Student: The target is a DUF7660 domain-containing protein from Pseudomonadota, or possibly one domain of it: MNLEEKAEAISTREDLASFVDELKNDLIQNPGDWENPDLERFLDAISAWTFSMENLYKNLGRETPVQPSWKAFAEILLAAKVYE

The starting binder is a nanobody, numbered sequentially along its chain: DVQLVESGGGLVQPGGSLRLSCAASGFTSRLLLMGWFRQAPGKEREFIGAIFRIPGETYYAISERGRFTISRDNSKNTLYLQMNSLRPEDTAVYYCAAGKASRGFDFDFSDMDYWGQGTLVTVSS

Structure prediction before any mutation:
Amino acid sequence: MNLEEKAEAISTREDLASFVDELKNDLIQNPGDWENPDLERFLDAISAWTFSMENLYKNLGRETPVQPSWKAFAEILLAAKVYE
Amino acid sequence: DVQLVESGGGLVQPGGSLRLSCAASGFTSRLLLMGWFRQAPGKEREFIGAIFRIPGETYYAISERGRFTISRDNSKNTLYLQMNSLRPEDTAVYYCAAGKASRGFDFDFSDMDYWGQGTLVTVSS
Repeated sequence: MNLEEKAEAISTREDLASFVDELKNDLIQNPGDWENPDLERFLDAISAWTFSMENLYKNLGRETPVQPSWKAFAEILLAAKVYE
Repeated sequence: DVQLVESGGGLVQPGGSLRLSCAASGFTSRLLLMGWFRQAPGKEREFIGAIFRIPGETYYAISERGRFTISRDNSKNTLYLQMNSLRPEDTAVYYCAAGKASRGFDFDFSDMDYWGQGTLVTVSS
């Protein structure tokens, strides 16, 4: 399963912990695929994406998630990899 | 860079089905979404729908038809458009398009970053 499929399957705290370890390994193995490979850029992308994601859900015809979830957090991290 | 190549177009009779493919190559890991558009002769280009990587969701602009399904083969970076119950008014050039996530982008489907060459679908007796 790719990272997107793994993020979609997350339901537990343990699933999130495993996903984050896999995200770390992806950075190590495929750094050229990352727009935001250093901590400062990654944190900035997390913040920017989290503020902007309402527009994504509007375009999908969905409500922005009201409650936090392990999956929602993983999706933010995965988006932050490439959000420029 | 990213390149998109459509295939699967052709002549089909009314009521028939056709599956279009779009193969993506290059730095495809950067893509937030891929989608389908069409342009009928003498008409403006029309958005059909798109699939997002994050979340893994599909949006359809042509809601009244219910005849089109977008899917993706995760292992091959290939986007599909399954078209059923085709009508003569579905005759158009069908385009694959893809977009990167970038700041200031409000997910407007009309301004995609990458476009394929198009594949012609003709629905005629």

What does the site look like?

Tutor: It is mostly helical. Binder CDR2 and F107 cover a nonpolar patch around target L56 and L60, while binder R30, R53, K100 and R103 form salt bridges with target E35, E4, E84 and D44, respectively. Every structure and binding effect here is computed, not measured.

Student: What does Y59->I do?

Tutor: This CDR2 tyrosine rests against target N59 and L60. Predicted binding is about the same, so the starting design remains the template, our running best. Isoleucine keeps only the L60 contact, suggesting that the ring is dispensable.

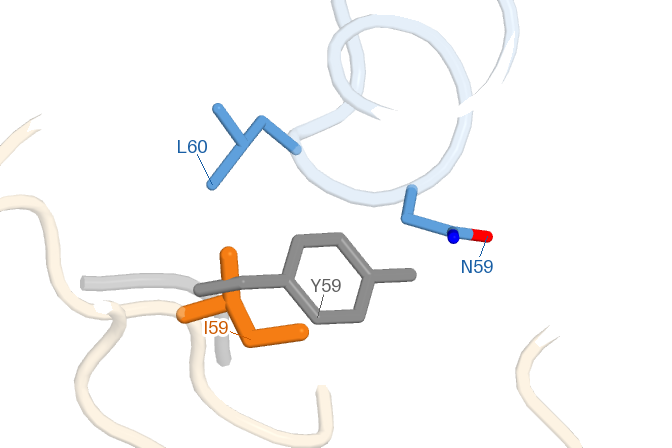
Y59->I beside target N59 and L60, with the old side chain gray, the new one orange and target residues blue. The close-ups each come from a single predicted structure, whose polar contacts are dashed; only those that persist from model to model count as bonds in the text.

Student: And G56->K/T58->W, also in CDR2?

Tutor: Binder G56 has no stable contact, and T58 grazes target L60. The variant comes out level in the prediction and is set aside. The lysine only brushes target E8 and the tryptophan finds no partner, so neither seems to add much interface.

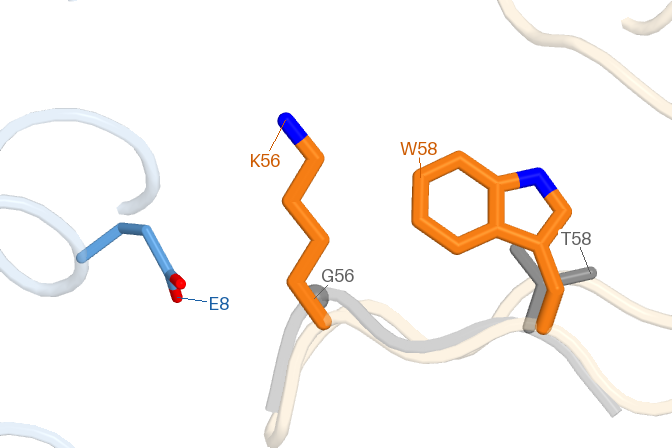
G56->K/T58->W with target E8.

Student: In CDR3, S102 lightly touches target Y83 and E84. What about S102->K?

Tutor: Predicted binding is stronger, and this becomes the template. The lysine lies against target E84, as binder K100 now does, though some CDR2 contacts drop away. Positive charge probably suits this acidic end of the target.

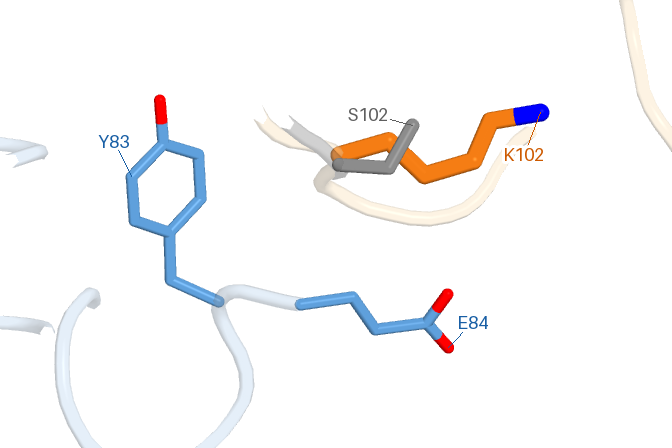
S102->K with target Y83 and E84.

Student: How does R30->K/A101->W fare?

Tutor: R30, in CDR1, hydrogen-bonds to the backbone of target G32, D33 and W34 and pairs with E35. Binder A101 meets target Y83 and the E84 backbone. The variant comes out behind in the prediction. Tryptophan keeps the backbone bond and reaches target W49, but lysine holds nothing steadily. Losing arginine's fan of hydrogen-bond donors is a plausible cause, though the substitutions are not separated.

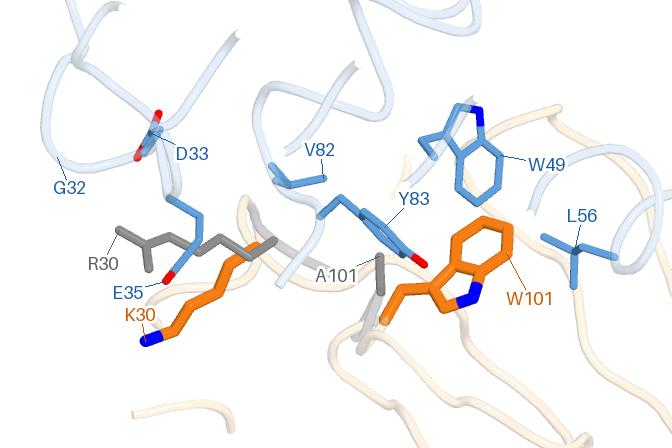
R30->K/A101->W with target G32, D33, E35, W49 and Y83.

Student: Binder L32 grazes target W49, and Y59 leans on target L60. What happens with L32->P/Y59->R?

Tutor: It is predicted to bind far worse. No reliable placement emerges, so contacts cannot explain it. Proline might distort CDR1, or arginine might suit the nonpolar neighbor poorly.

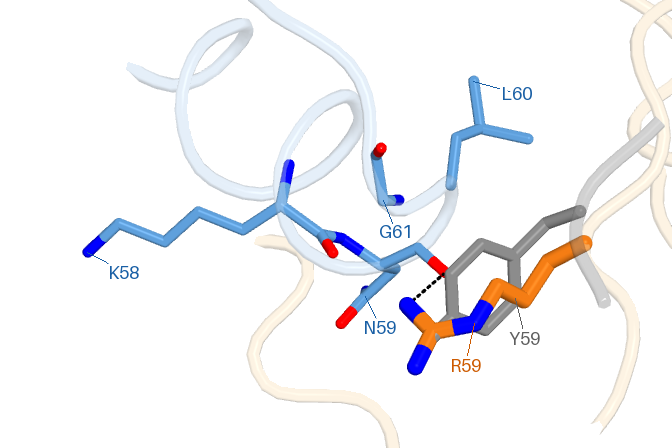
Y59->R with target K58, N59, L60 and G61.

Student: What about F52->Y/F105->H/D106->S?

Tutor: Binder F52 sits against target L60, while F105 and D106 skim target L56 and N59, respectively. The calculation favors this variant, making it the template. Tyrosine contacts both leucines and hydrogen-bonds to target N59, serine adds a backbone hydrogen bond to N59, and histidine brushes target N55. Satisfying the N59 amide may be the gain, but no single substitution can take the credit.

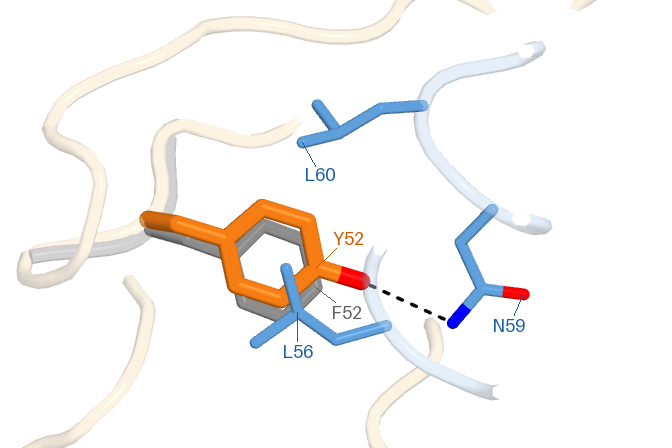
F52->Y with target L56, N59 and L60.

Student: And F27->Y/R30->L/D108->E?

Tutor: Binder F27 lies against target G32 and D33, R30 holds its network there, and D108 grazes target N59. Predicted binding is far weaker. Tyrosine has no steady partner, leucine retains only target V82, and glutamate changes little. Leucine cannot replace arginine's hydrogen bonds or charge, which probably contributes.

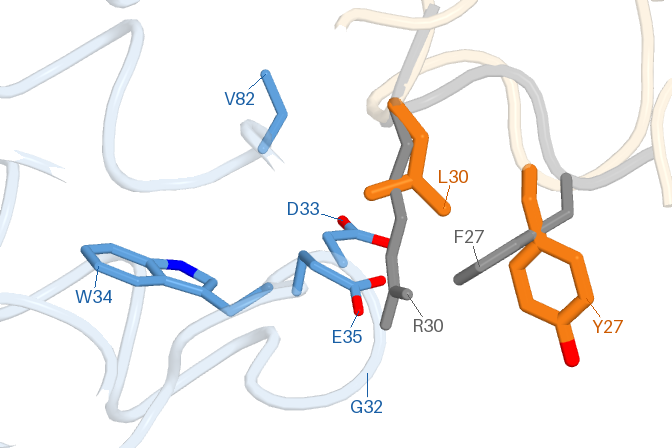
F27->Y/R30->L with target G32, D33, W34, E35 and V82.

Student: Binder S29 hydrogen-bonds to target D33. What does S29->A do?

Tutor: The prediction is essentially unchanged, and the template stays. Alanine still touches D33 without the hydrogen bond, so that bond appears to be worth little.

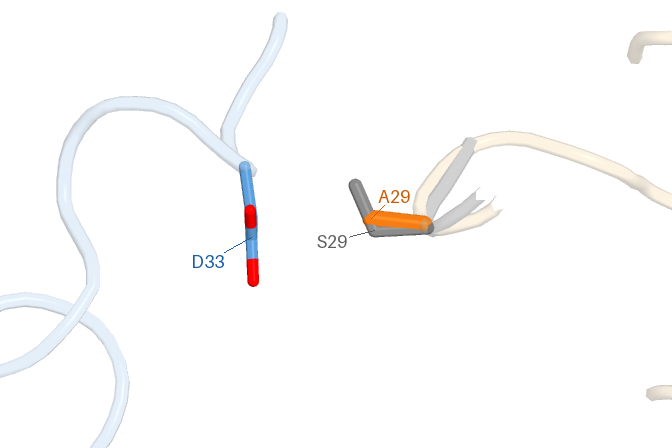
S29->A with target D33.

Student: What about S29->A/H105->T?

Tutor: Binder S29 has that same bond, and H105 just reaches target N55. This pair comes out ahead in the prediction and becomes the template. Alanine stays against target D33, which binder R30 now also leans on. Since S29->A alone is neutral, threonine seems responsible, at least alongside alanine. It only grazes N55, so its contacts do not explain why.

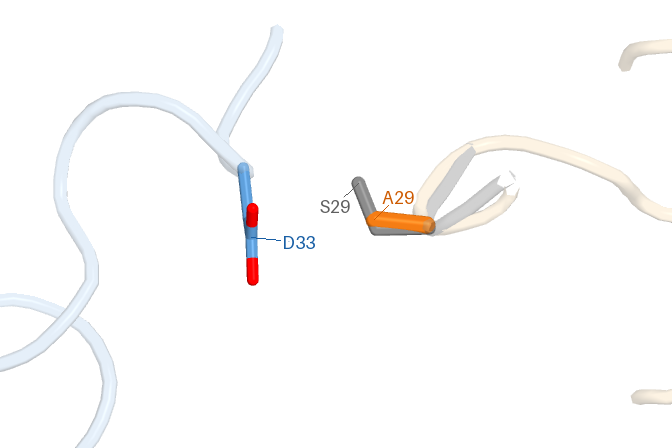
S29->A, from the paired variant, with target D33.

Student: How about R103->G?

Tutor: This CDR3 arginine pairs with target D44, lies along A48, Y83 and E84, and bonds backbone to backbone with E84. The substitution is heavily disfavored by the calculation. Glycine merely skims Y83 and E84, and binder S106 loses its bond to target N59. Arginine likely supplies both charge pairing and support for the loop.

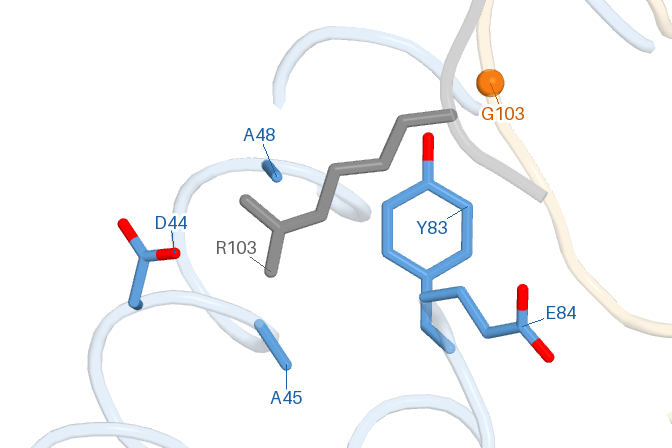
R103->G with target D44, A48, Y83 and E84.

Student: In CDR2, P55 nestles against target Y57 and L60. What does P55->I give?

Tutor: Weaker predicted binding. Isoleucine contacts target L56 and E75 instead, and both other loops lose some contact. Proline's rigid ring may set a shape that a hydrophobic side chain alone cannot.

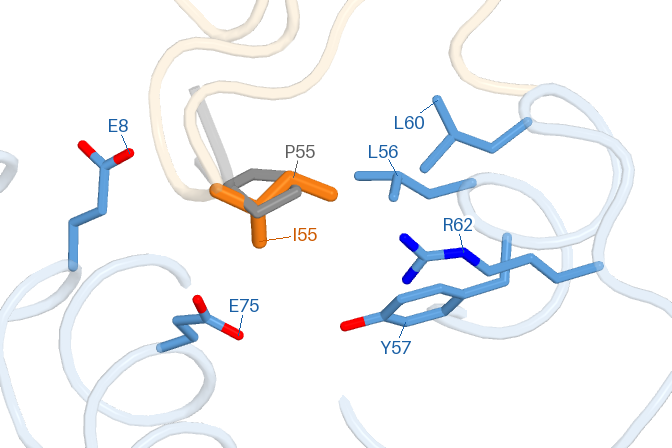
P55->I with target L56, Y57, L60 and E75.

Student: And F27->R/R103->S?

Tutor: Binder F27 touches target D33, while R103 spans target D44 and E84. The variant falls far behind in the prediction. The new arginine pairs with target E35, but binder R30 loses its bonds to the target backbone, and serine holds only target Y83. The lost D44 bridge and competition between the CDR1 arginines could both matter.

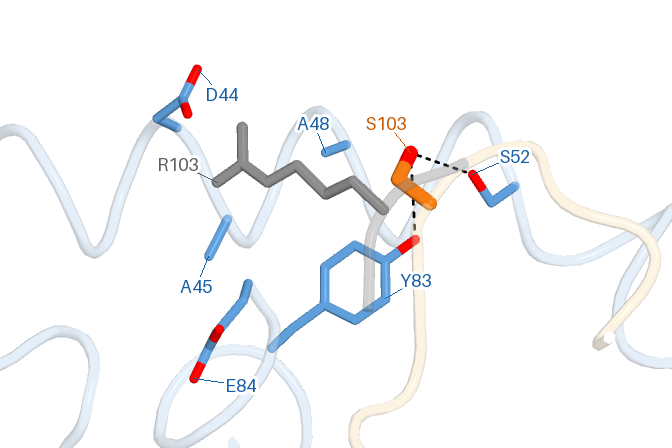
R103->S with target D44, A48, Y83 and E84.

Student: Binder F27 and A29 touch target D33, and R53 pairs with target E4. What about F27->K/A29->V/R53->H?

Tutor: It is predicted to bind worse. Valine keeps D33, lysine has no lasting contact, and histidine hardly reaches E4. Being shorter and mostly neutral, histidine gives up the salt bridge, which may account for part of the loss.

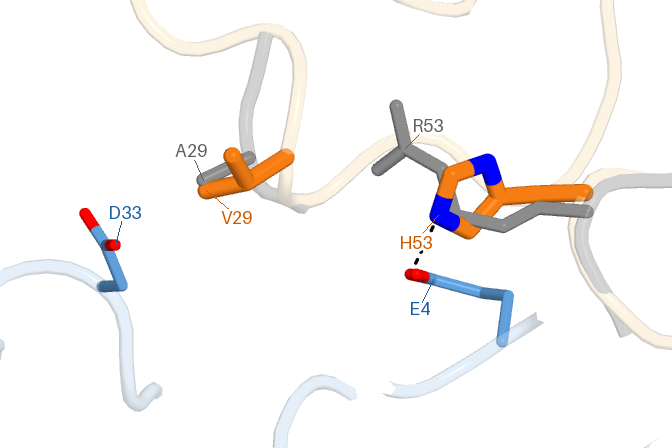
A29->V/R53->H with target D33 and E4.

Student: G104, in CDR3, has no stable target contact. What does G104->D do?

Tutor: The calculation disfavors it. Aspartate finds no partner either, while binder Y52 loses its bond to target N59, and binder P55 and E57 leave target L60. The effect looks indirect: the loop may need glycine's flexibility, or negative charge may be unwelcome at this acidic site.

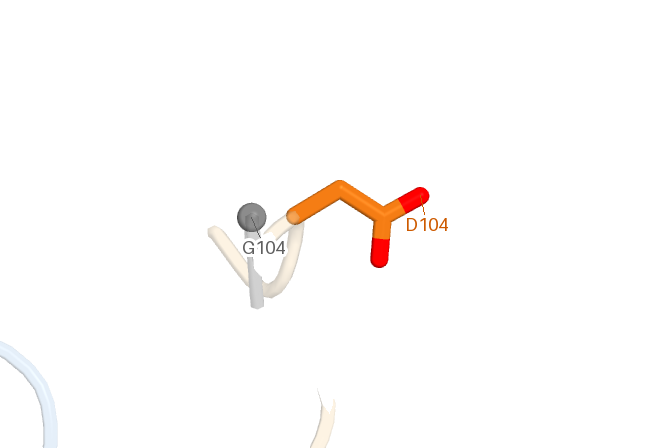
G104->D, with no target residue near enough to draw.

Student: How does A29->R/R53->N/F107->W compare?

Tutor: Binder A29 meets target D33, R53 bridges to target E4, and F107 sits among target W49, S52, N55, L56 and Y83. Predicted binding is much weaker. Arginine gains a bridge to D33, asparagine loses the one to E4, and tryptophan trades target N55 for M53. Binder L32 and Y52 lose contacts too, so the larger ring may disturb its neighbors, though the blame cannot be assigned.

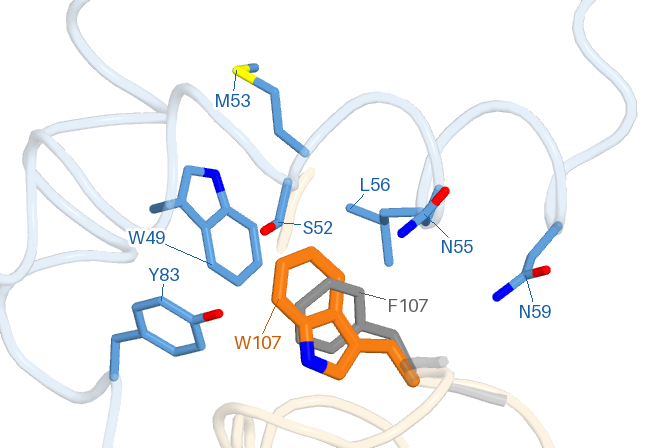
F107->W with target W49, S52, M53, N55, L56 and Y83.

Student: And A29->D/I54->R/R103->Y?

Tutor: Binder A29 touches target D33, I54 rests on target E75, L78 and A79, and R103 pairs with target D44. This comes out far behind in the prediction, with no dependable pose to interpret. Acid beside acid, charge on a partly nonpolar patch and the missing R103 are all possible causes.

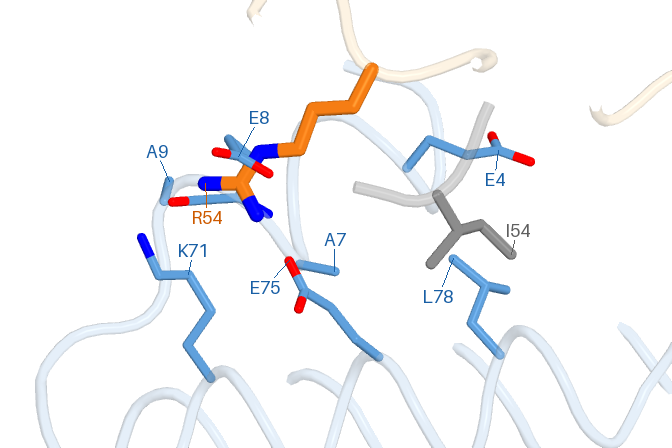
I54->R laid onto the template's pose, with target E4, E8, E75 and L78.

Student: What happens with R30->Y/E57->W?

Tutor: Binder R30 grips target G32 through E35, while E57 touches target L60 and pairs with R62. The variant is predicted to bind much worse. Of the backbone bonds, tyrosine keeps only the one to G32, and tryptophan lies against target Y57, L60 and R62. Both salt bridges vanish, and aromatic contact apparently cannot compensate.

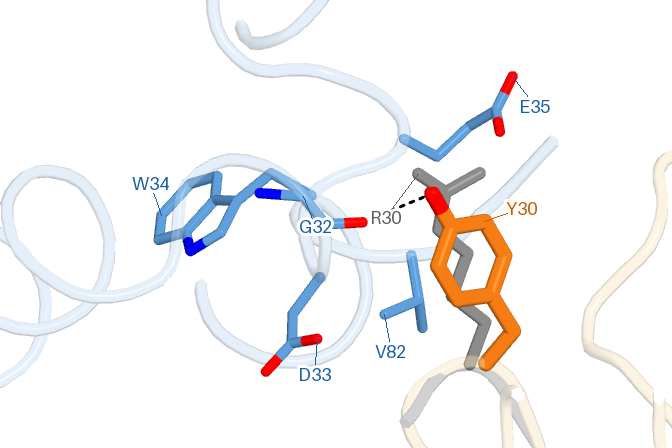
R30->Y with target G32, D33, W34, E35 and V82.

Student: Binder L32 now rests against target W49 and L56. What about L32->F?

Tutor: Predicted binding holds steady, and the template keeps leucine. Phenylalanine touches the same residues, suggesting room for either hydrophobic side chain.

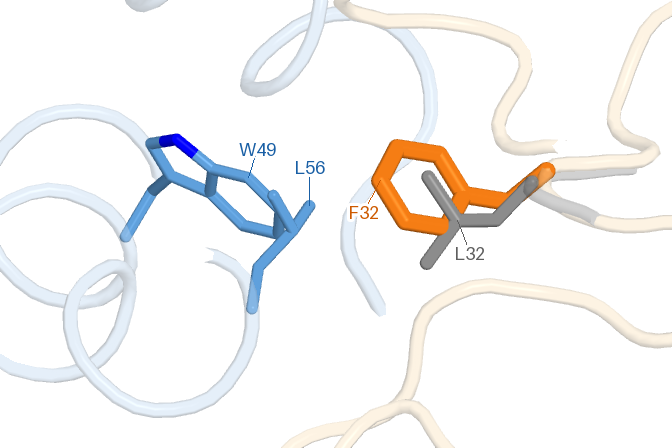
L32->F with target W49 and L56.

Student: Binder R53 and E57 pair with target E4 and R62. What does R53->K/E57->Y do?

Tutor: It is disfavored by the calculation. Lysine preserves the E4 bridge, whereas tyrosine touches target L60 and R62 without pairing charges. That points toward the lost glutamate, although position 57 never changes alone.

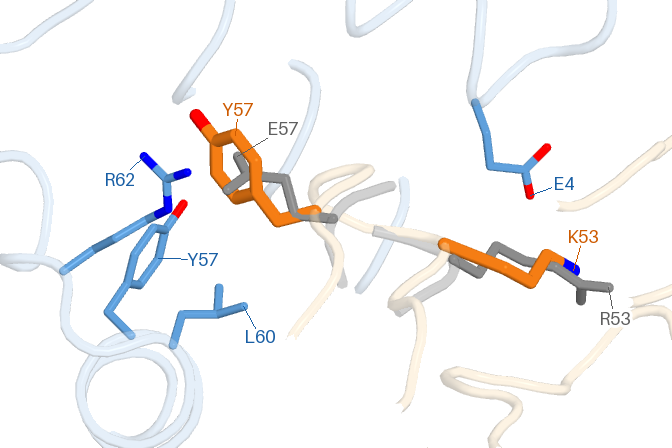
R53->K/E57->Y with target E4, Y57, L60 and R62.

Student: Which design is best overall?

Tutor: The template carrying S29->A/F52->Y/S102->K/F105->T/D106->S. It is predicted to bind far better than the start, with moderate confidence in the modelled interface.

Its sequence is: DVQLVESGGGLVQPGGSLRLSCAASGFTARLLLMGWFRQAPGKEREFIGAIYRIPGETYYAISERGRFTISRDNSKNTLYLQMNSLRPEDTAVYYCAAGKAKRGTSFDFSDMDYWGQGTLVTVSS

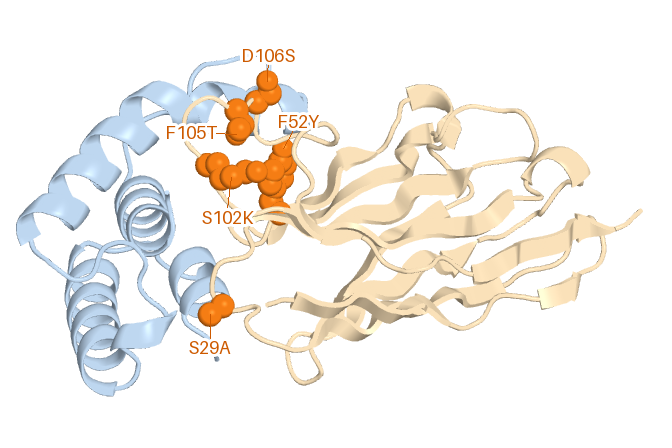
The final complex, with the target pale blue, the binder pale orange and side chains differing from the start as orange spheres.

Student: So what does this target want from a binder?

Tutor: The predictions favor complementary charges around a nonpolar center. Binder R103, reaching target D44 and E84, has the clearest support, and lysine at 102 helps beside E84. Binder R30 at target G32 through E35, a positive residue at 53 facing target E4, and binder E57 facing target R62 also look important, though that evidence comes from combined substitutions.

In the center, the favored design sets binder L32, Y52, P55 and F107 against the surface formed by target W49, L56 and L60, with binder I54 on target L78 and A79. Binder Y52 and S106 add hydrogen bonds to target N59. There is some freedom: binder position 29 accepts serine or alanine, 32 leucine or phenylalanine, and 59 tyrosine or isoleucine.

The calculations favor threonine over histidine at binder 105, and keeping P55 and G104, probably for loop shape. They argue against stripping the arginines at 30 and 103, putting an acid at 104, or trading salt bridges for aromatic bulk.